# A minibinder against ribosomal protein L31, substitution by substitution

We begin with a helical minibinder of 90 residues, which rests its second and fifth helices against 60S ribosomal protein L31 from Sordariomycetes. None of the binders here has been made or tested: all structures and binding effects are predictions.

Our target: MSSKAKQPAGKTQRSAIADVVAREYTIHLHKRLHGVTFKKRAPKAIKEIKAFATLSMGTTDVRVDPQLNKKIWEQGVKGVPYRLRIRISRRRNDEEGAKEKLYSYVQAVNVKNPKGLPTVVVEE

Our starting design: DEEIEELMERLLELLLNAKSSEDLEKIIDAFIAQEDDGVDEAVAKRRIDSLAGGKPGVFEAMKKLKDANEKALINVILRARKRIREREAQ

Backbone model:
Amino acid sequence: MSSKAKQPAGKTQRSAIADVVAREYTIHLHKRLHGVTFKKRAPKAIKEIKAFATLSMGTTDVRVDPQLNKKIWEQGVKGVPYRLRIRISRRRNDEEGAKEKLYSYVQAVNVKNPKGLPTVVVEE
Amino acid sequence: DEEIEELMERLLELLLNAKSSEDLEKIIDAFIAQEDDGVDEAVAKRRIDSLAGGKPGVFEAMKKLKDANEKALINVILRARKRIREREAQ
């Protein structure tokens, strides 16, 4: 019988192999919104959050939680927070005829100070 | 633009030197972490180049392409993900 290497901790398991995964990130909106007029900062921030999610999770279908959207827009002309803690969840798309089998869902994580917080994997 | 296309193809070739989907994801994570406060650019450069088979200039190519056209960078990364997954599936 083949004596395969025992996988004592499952250390070859990767997020790229797991279709469903969630991670928390701190996104630096200040840099991404440099030079953007006050009226356009909230729409641009949403676009940047979606681009960040596509970069991070590899899905083109990105859906933004209404509470995150509200958080981005509620600051009025003072604008979007410089840094925002978000949770990006890659989920199965159960819709019939879906072009992609996975999508990403982005939620705000309410923390006092998102600066310096590391990216963490969240069980989902 | 022809220069953007050249940057994209060069970066794709460099990213395909990652040995696994896991290493590619570590490259992407290191690049994202550089934009956070906690990671020095030189540290990110060293980590990324090492993960891409030790090839120099991978971080700089990612940065250059992002600065020129962020959508192009994302496209290249999506293509690299697909190619490496296919390689692993064979």

From binder helix 2, Ile28 and Ile32 meet target Leu55, with Ile32 also touching target Phe52 and Ser56. Further along, binder Glu35 makes a backbone hydrogen bond to target Lys31, binder Asp36 leans on target His28, and binder Asp37 forms a salt bridge with target Arg83.

From binder helix 5, Ile74, Ile77 and Leu78 together cover target Ala51, Thr54, Leu55 and Gly58. Binder Arg81 hydrogen-bonds to the target backbone from Thr54 to Ser56, while binder Glu70 pairs with target Arg32, close to the like charge of target Glu48.

We compare each design with the best so far, the incumbent. Substitutions always refer to the binder.

## 1. p.Glu25Arg

With p.Glu25Arg, predicted engagement of the target wanes sharply. Binder Glu25, in helix 2, only grazes target Ser56, and the arginine variant has no reliable placement. So faint a contact does not explain the loss, though the charge reversal may matter.

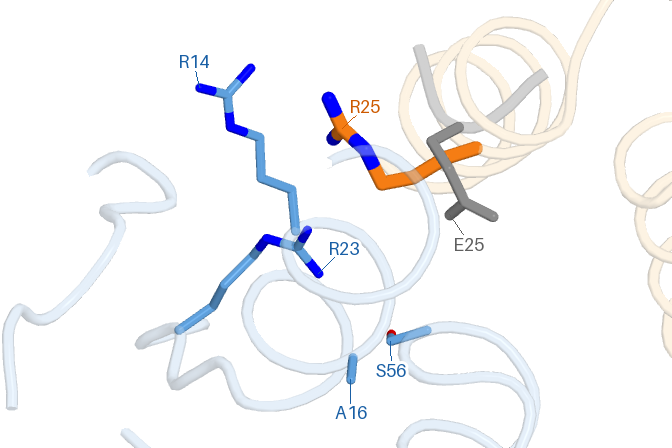
Here is p.Glu25Arg, with the old side chain gray, the new one orange, and target Arg14, Ala16, Arg23 and Ser56 blue. Here and below, any dashes link polar atoms that lie close in one sampled model; the text goes by what most predictions agree on, which may be fewer bonds.

## 2. p.Asp36Met and p.Asp37Val

In this model, p.Asp36Met with p.Asp37Val appears to leave the binder far worse at binding. The aspartates, where helix 2 runs into a loop, contact target His28 and Arg83. With both made hydrophobic, no convincing complex emerges, and we cannot say which change is responsible.

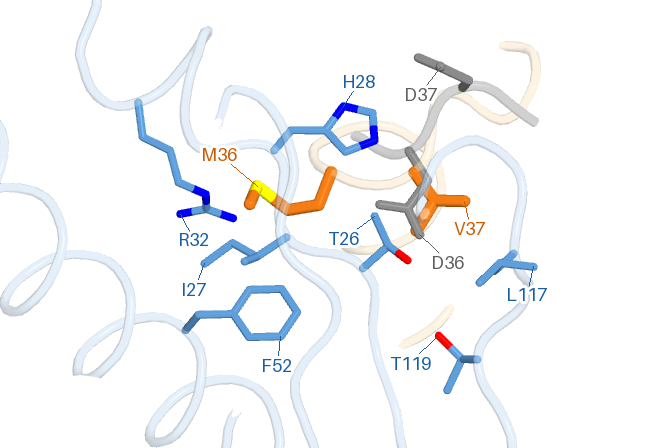
The p.Asp36Met and p.Asp37Val variant is laid onto the earlier pose, near target Thr26, His28, Phe52 and Thr119.

## 3. p.Asp36Lys

The p.Asp36Lys variant is expected to bind much worse. Where aspartate lies against target His28, lysine leaves the binder's position uncertain. A positive charge may be unwelcome near target Lys31 and Arg32.

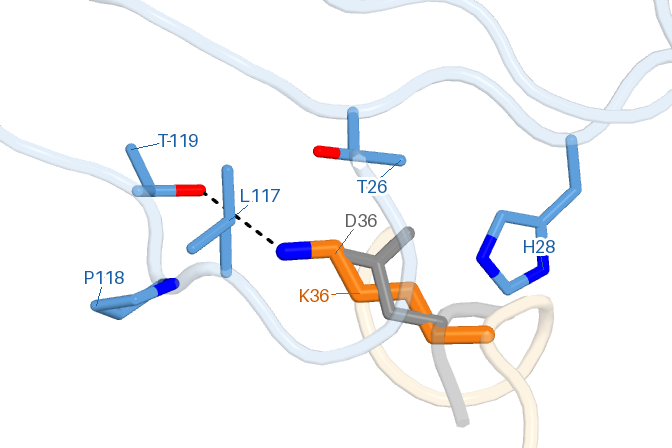
We see p.Asp36Lys with target Thr26, His28 and Leu117 to Thr119.

## 4. p.Glu22Asp and p.Ile32Thr

Relative to the incumbent, p.Glu22Asp with p.Ile32Thr seems to strongly disfavor the modelled complex. In binder helix 2, Glu22 has no lasting target contact, whereas Ile32 sits on target Phe52, Leu55 and Ser56. The variant cannot be placed with confidence. We might suspect the smaller, more polar threonine, but this pair does not isolate it.

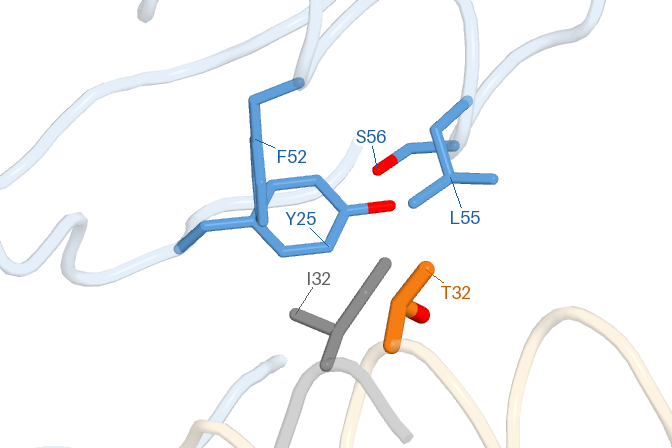
This view shows p.Ile32Thr with target Tyr25, Phe52, Leu55 and Ser56.

## 5. p.Asp67Asn and p.Ile77Thr

If p.Asp67Asn and p.Ile77Thr are made, the binder is predicted to bind far better. Binder position 67, in helix 4, has no consistent target contact before or after. At position 77, threonine touches target Leu55 just as isoleucine does. These contacts do not explain the gain, and neither substitution can take sole credit. Both carry forward into the new incumbent.

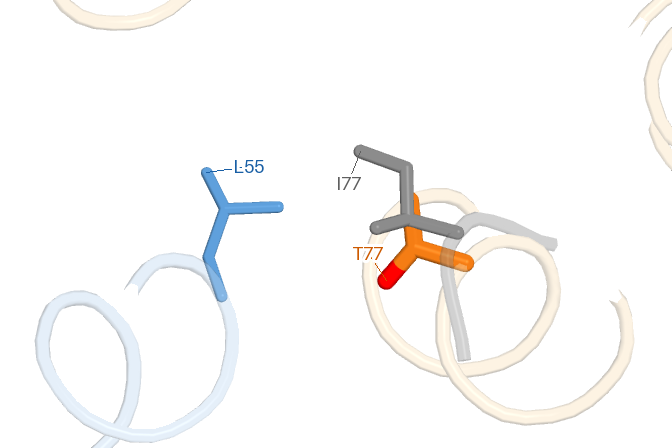
Here p.Ile77Thr appears beside target Leu55.

## 6. p.Ile32Lys

Once p.Ile32Lys is in place, the modelled binder holds the target much more loosely. Lysine still touches target Phe52 and Leu55 and now hydrogen-bonds to target Ser56. A like-charge encounter between binder Lys66 and target Arg32 even disappears. Presumably, neither benefit repays the cost of putting a charge against a hydrophobic patch.

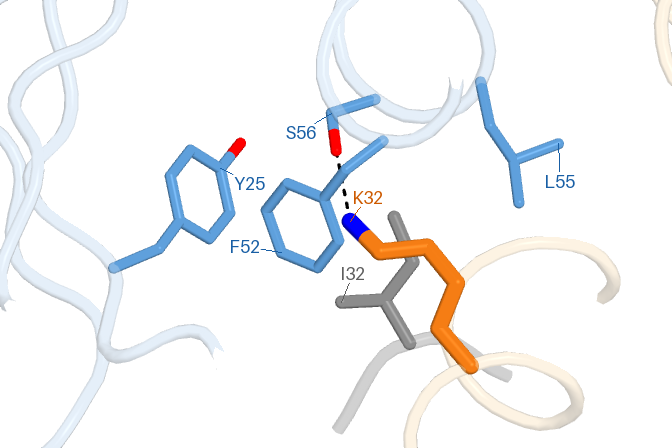
We see p.Ile32Lys with target Tyr25, Phe52, Leu55 and Ser56.

## 7. p.Glu22Asp

Predicted engagement by the p.Glu22Asp variant persists about unchanged, so the incumbent stays. Its Glu22 touches target Ala16, a contact the shorter aspartate gives up at no evident cost. This points toward p.Ile32Thr as the trouble in design 4, although the background now differs.

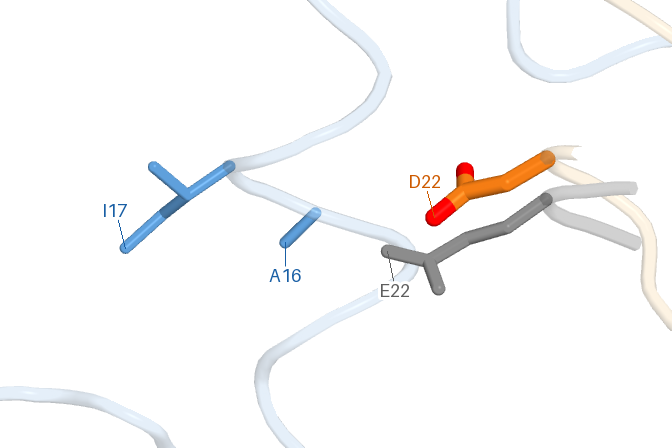
This view shows p.Glu22Asp with target Ala16 and Ile17.

## 8. p.Ile32Leu

In this model, p.Ile32Leu appears to make the binder worse at binding. Leucine meets the same target residues, Phe52, Leu55 and Ser56, but the binder shifts. Its Leu78 loses contact with target Thr54, and its Arg81 loses the hydrogen bond to that residue's backbone. Leucine and isoleucine differ only in branching, so shape at this position may help seat the other helix.

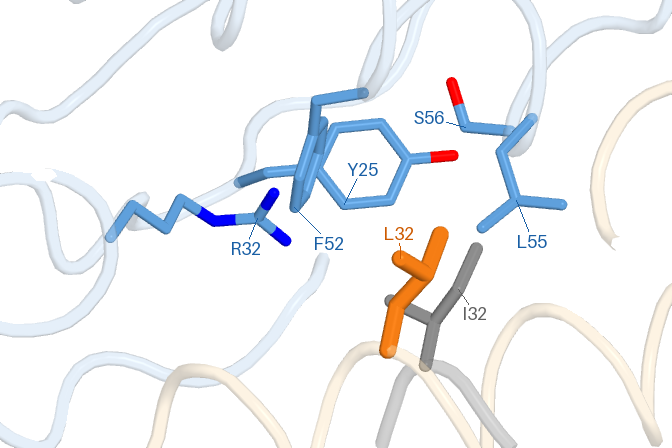
Here p.Ile32Leu appears with target Tyr25, Phe52, Leu55 and Ser56.

## 9. p.Glu35Thr

The p.Glu35Thr variant is expected to bind about equally well, and is not kept. The backbone hydrogen bond from this helix 2 position to target Lys31 survives, plausibly because it needs no particular side chain. Binder Asp36 gains contact with target Phe52, without evident net benefit.

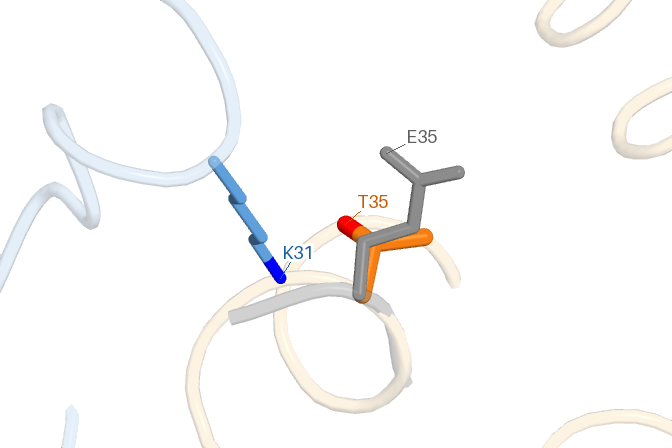
We see p.Glu35Thr beside target Lys31.

## 10. p.Leu78Ala

Relative to the incumbent, p.Leu78Ala seems to heavily disfavor complex formation in the model. Leucine reaches from helix 5 to target Thr54 and Gly58, while alanine maintains neither contact. The binder moves, and its Arg81 loses its own hold on those two residues. Binder Asp37 picks up target Arg83 and Lys115, but that does not compensate. Leucine's bulk probably steadies this end of the interface.

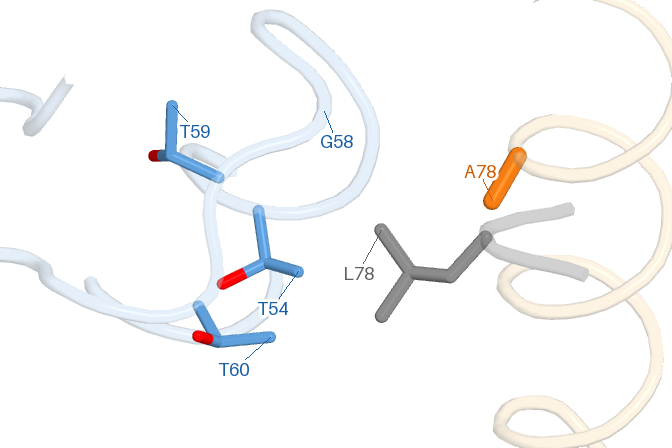
This view shows p.Leu78Ala with target Thr54 and Gly58 to Thr60.

## 11. p.Leu78Tyr and p.Arg81Glu

Make p.Leu78Tyr and p.Arg81Glu together, and predicted binding is far worse. In the incumbent, both residues touch target Gly58, and binder Arg81 hydrogen-bonds to the backbone of target Thr54 and Leu55. The variant finds no dependable pose. Glutamate cannot donate those bonds, and tyrosine may be too bulky, but we cannot separate the effects.

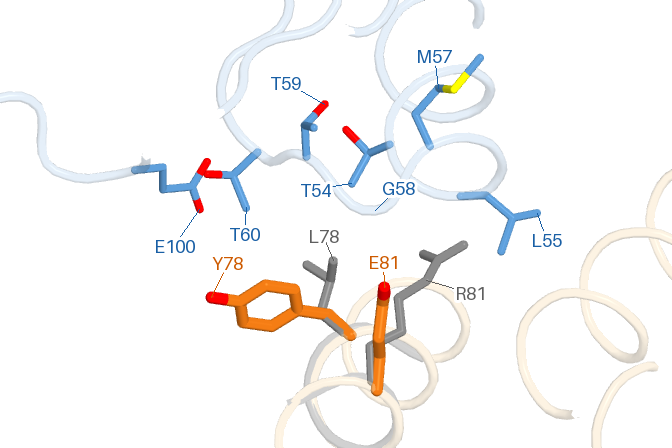
The p.Leu78Tyr and p.Arg81Glu variant is laid onto the earlier pose, near target Thr54, Leu55 and Gly58.

## 12. p.Asp37Tyr

With p.Asp37Tyr in place, the modelled binder holds the target about as before. The incumbent's loop aspartate hydrogen-bonds to target Thr119. Tyrosine does too, and adds a bond to the backbone of target Thr26. An extra hydrogen bond need not bring a gain, and the incumbent stays.

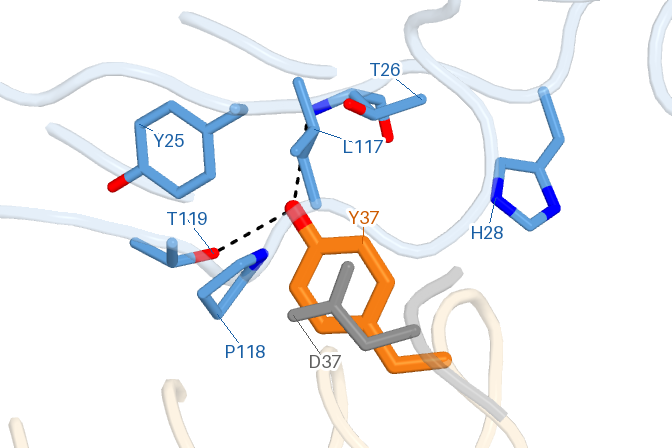
Here p.Asp37Tyr appears with target Thr26, His28, Leu117 and Thr119.

## 13. p.Asn17Gly and p.Arg83Leu

With p.Asn17Gly and p.Arg83Leu, computed engagement remains much the same. These binder positions, in helices 1 and 5, make no sustained target contact before or after, which probably explains their tolerance. Neither substitution carries forward.

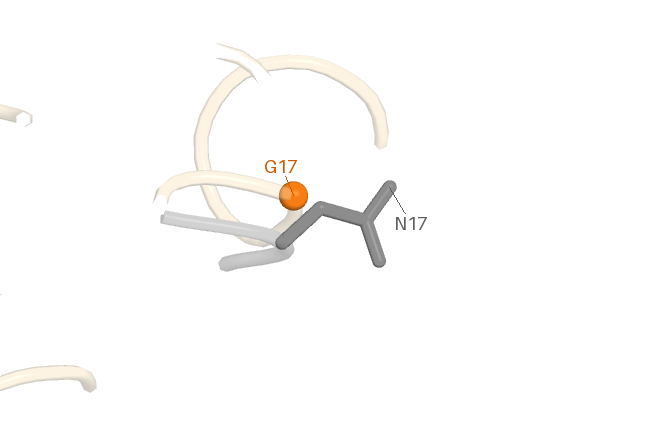
We see p.Asn17Gly, with no target residue near enough to draw.

## 14. p.Arg81Leu

In this model, p.Arg81Leu appears to leave the binder much poorer at binding. Arginine touches target Gly58 and bonds to the backbone of target Thr54 and Leu55, whereas the leucine variant has no trustworthy placement. Carbonyls near a helix's end often lack partners, so a long hydrogen-bond donor likely suits this spot. That also fits design 11.

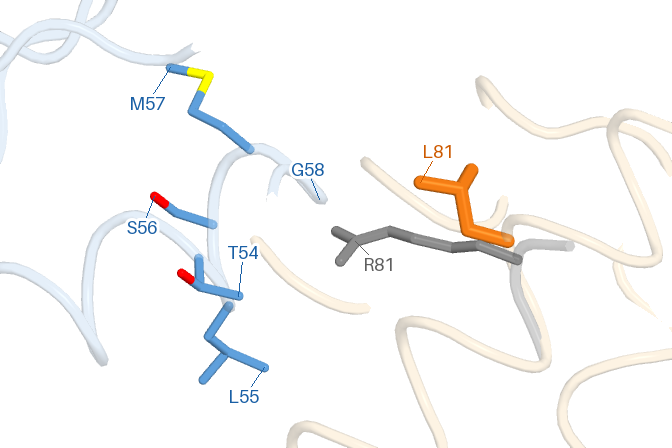
This view shows p.Arg81Leu with target Thr54 through Gly58.

## 15. p.Ile28Arg and p.Glu35Asp

The variant with p.Ile28Arg and p.Glu35Asp is expected to bind far worse. The original helix 2 residues contact target Leu55 and Lys31, respectively, and the variant's pose is unresolved. Since binder position 35 tolerates threonine, a charge against target Leu55 is the likelier cause, though it is not tested alone.

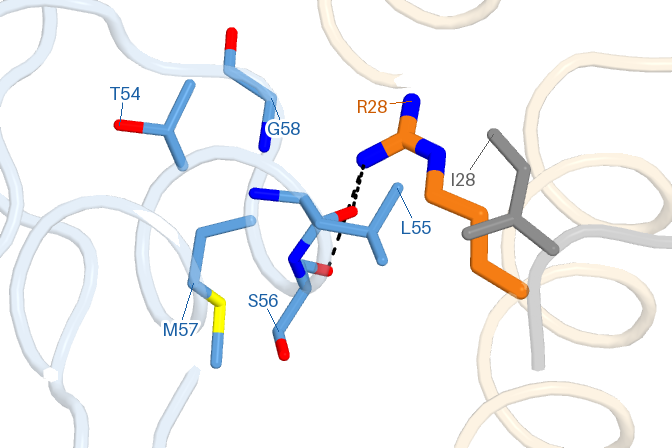
Here p.Ile28Arg appears with target Thr54 through Gly58.

## 16. p.Asp37Asn

Relative to the incumbent, p.Asp37Asn seems to favor the modelled complex, and it carries forward. This loop residue trades its hydrogen bond to target Thr119 for one to the backbone of target Leu117, while binder Asp36 gains contact with target Phe52. The amide's ability to donate hydrogen bonds may help, provided its geometry suits: tyrosine, also a neutral donor, brings no gain.

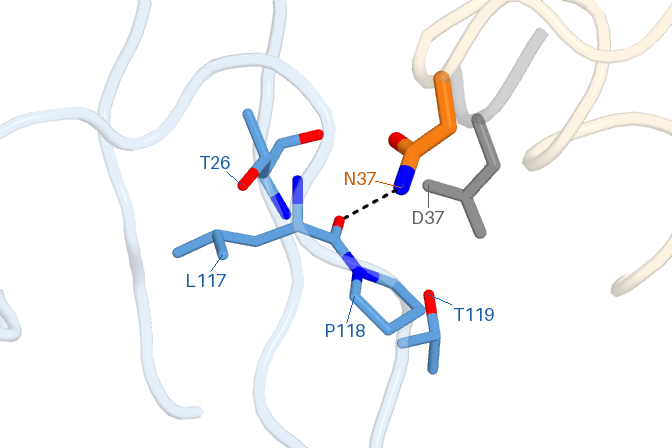
We see p.Asp37Asn with target Thr26 and Leu117 to Thr119.

## 17. p.Asn37Gln

If p.Asn37Gln is made, the binder is predicted to bind better still, and we keep it. Glutamine gives up target Leu117, rests against target Thr26, and hydrogen-bonds to that residue's backbone and to target Thr119. Binder Glu35 gains a salt bridge with target Lys31, and binder Asp36 gains contact with target His28. Tyrosine has the same hydrogen-bond partners, so the advantage may lie in how glutamine and its neighbors fit.

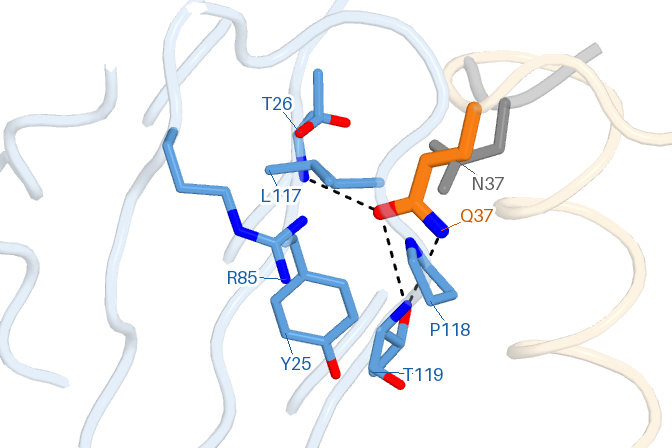
This view shows p.Asn37Gln with target Thr26, Arg85, Leu117 and Thr119.

## What this target wants

The best design overall carries p.Asp37Gln, p.Asp67Asn and p.Ile77Thr, and its predicted binding is far better than the start's.

Its sequence: DEEIEELMERLLELLLNAKSSEDLEKIIDAFIAQEDQGVDEAVAKRRIDSLAGGKPGVFEAMKKLKNANEKALINVTLRARKRIREREAQ

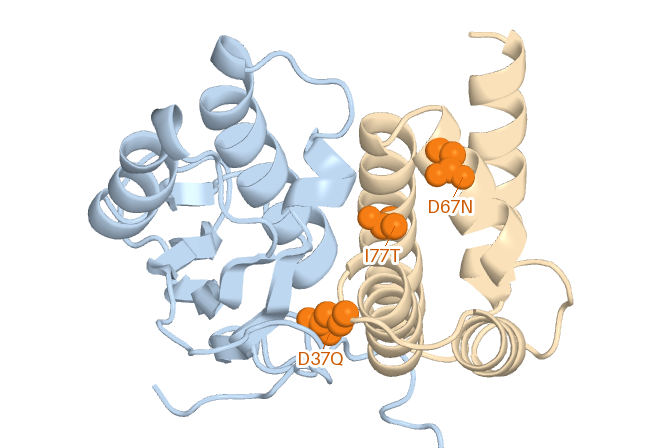
The whole final complex shows the target in pale blue, the binder in pale orange, and side chains that differ from the start as orange spheres.

The predictions favor hydrophobic cover for the target helix around Phe52, Thr54 and Leu55, supplied by binder Ile28, Ile32, Ile74 and Leu78. They prefer isoleucine even to leucine at binder position 32, and arginine at 81 to meet the target backbone. At binder position 37 they favor an amide, especially glutamine, which links target Thr26 and Thr119. Binder Asp36 looks worth keeping, as it ends up bonding to the backbone of target His28 and pairing with target Arg32. Binder Asn67 and Thr77 are supported only as a pair.

On the binder, the predictions argue against positive charge at 25, 32, 36 and probably 28, against shrinking Leu78, and against removing the hydrogen-bond donor at 81.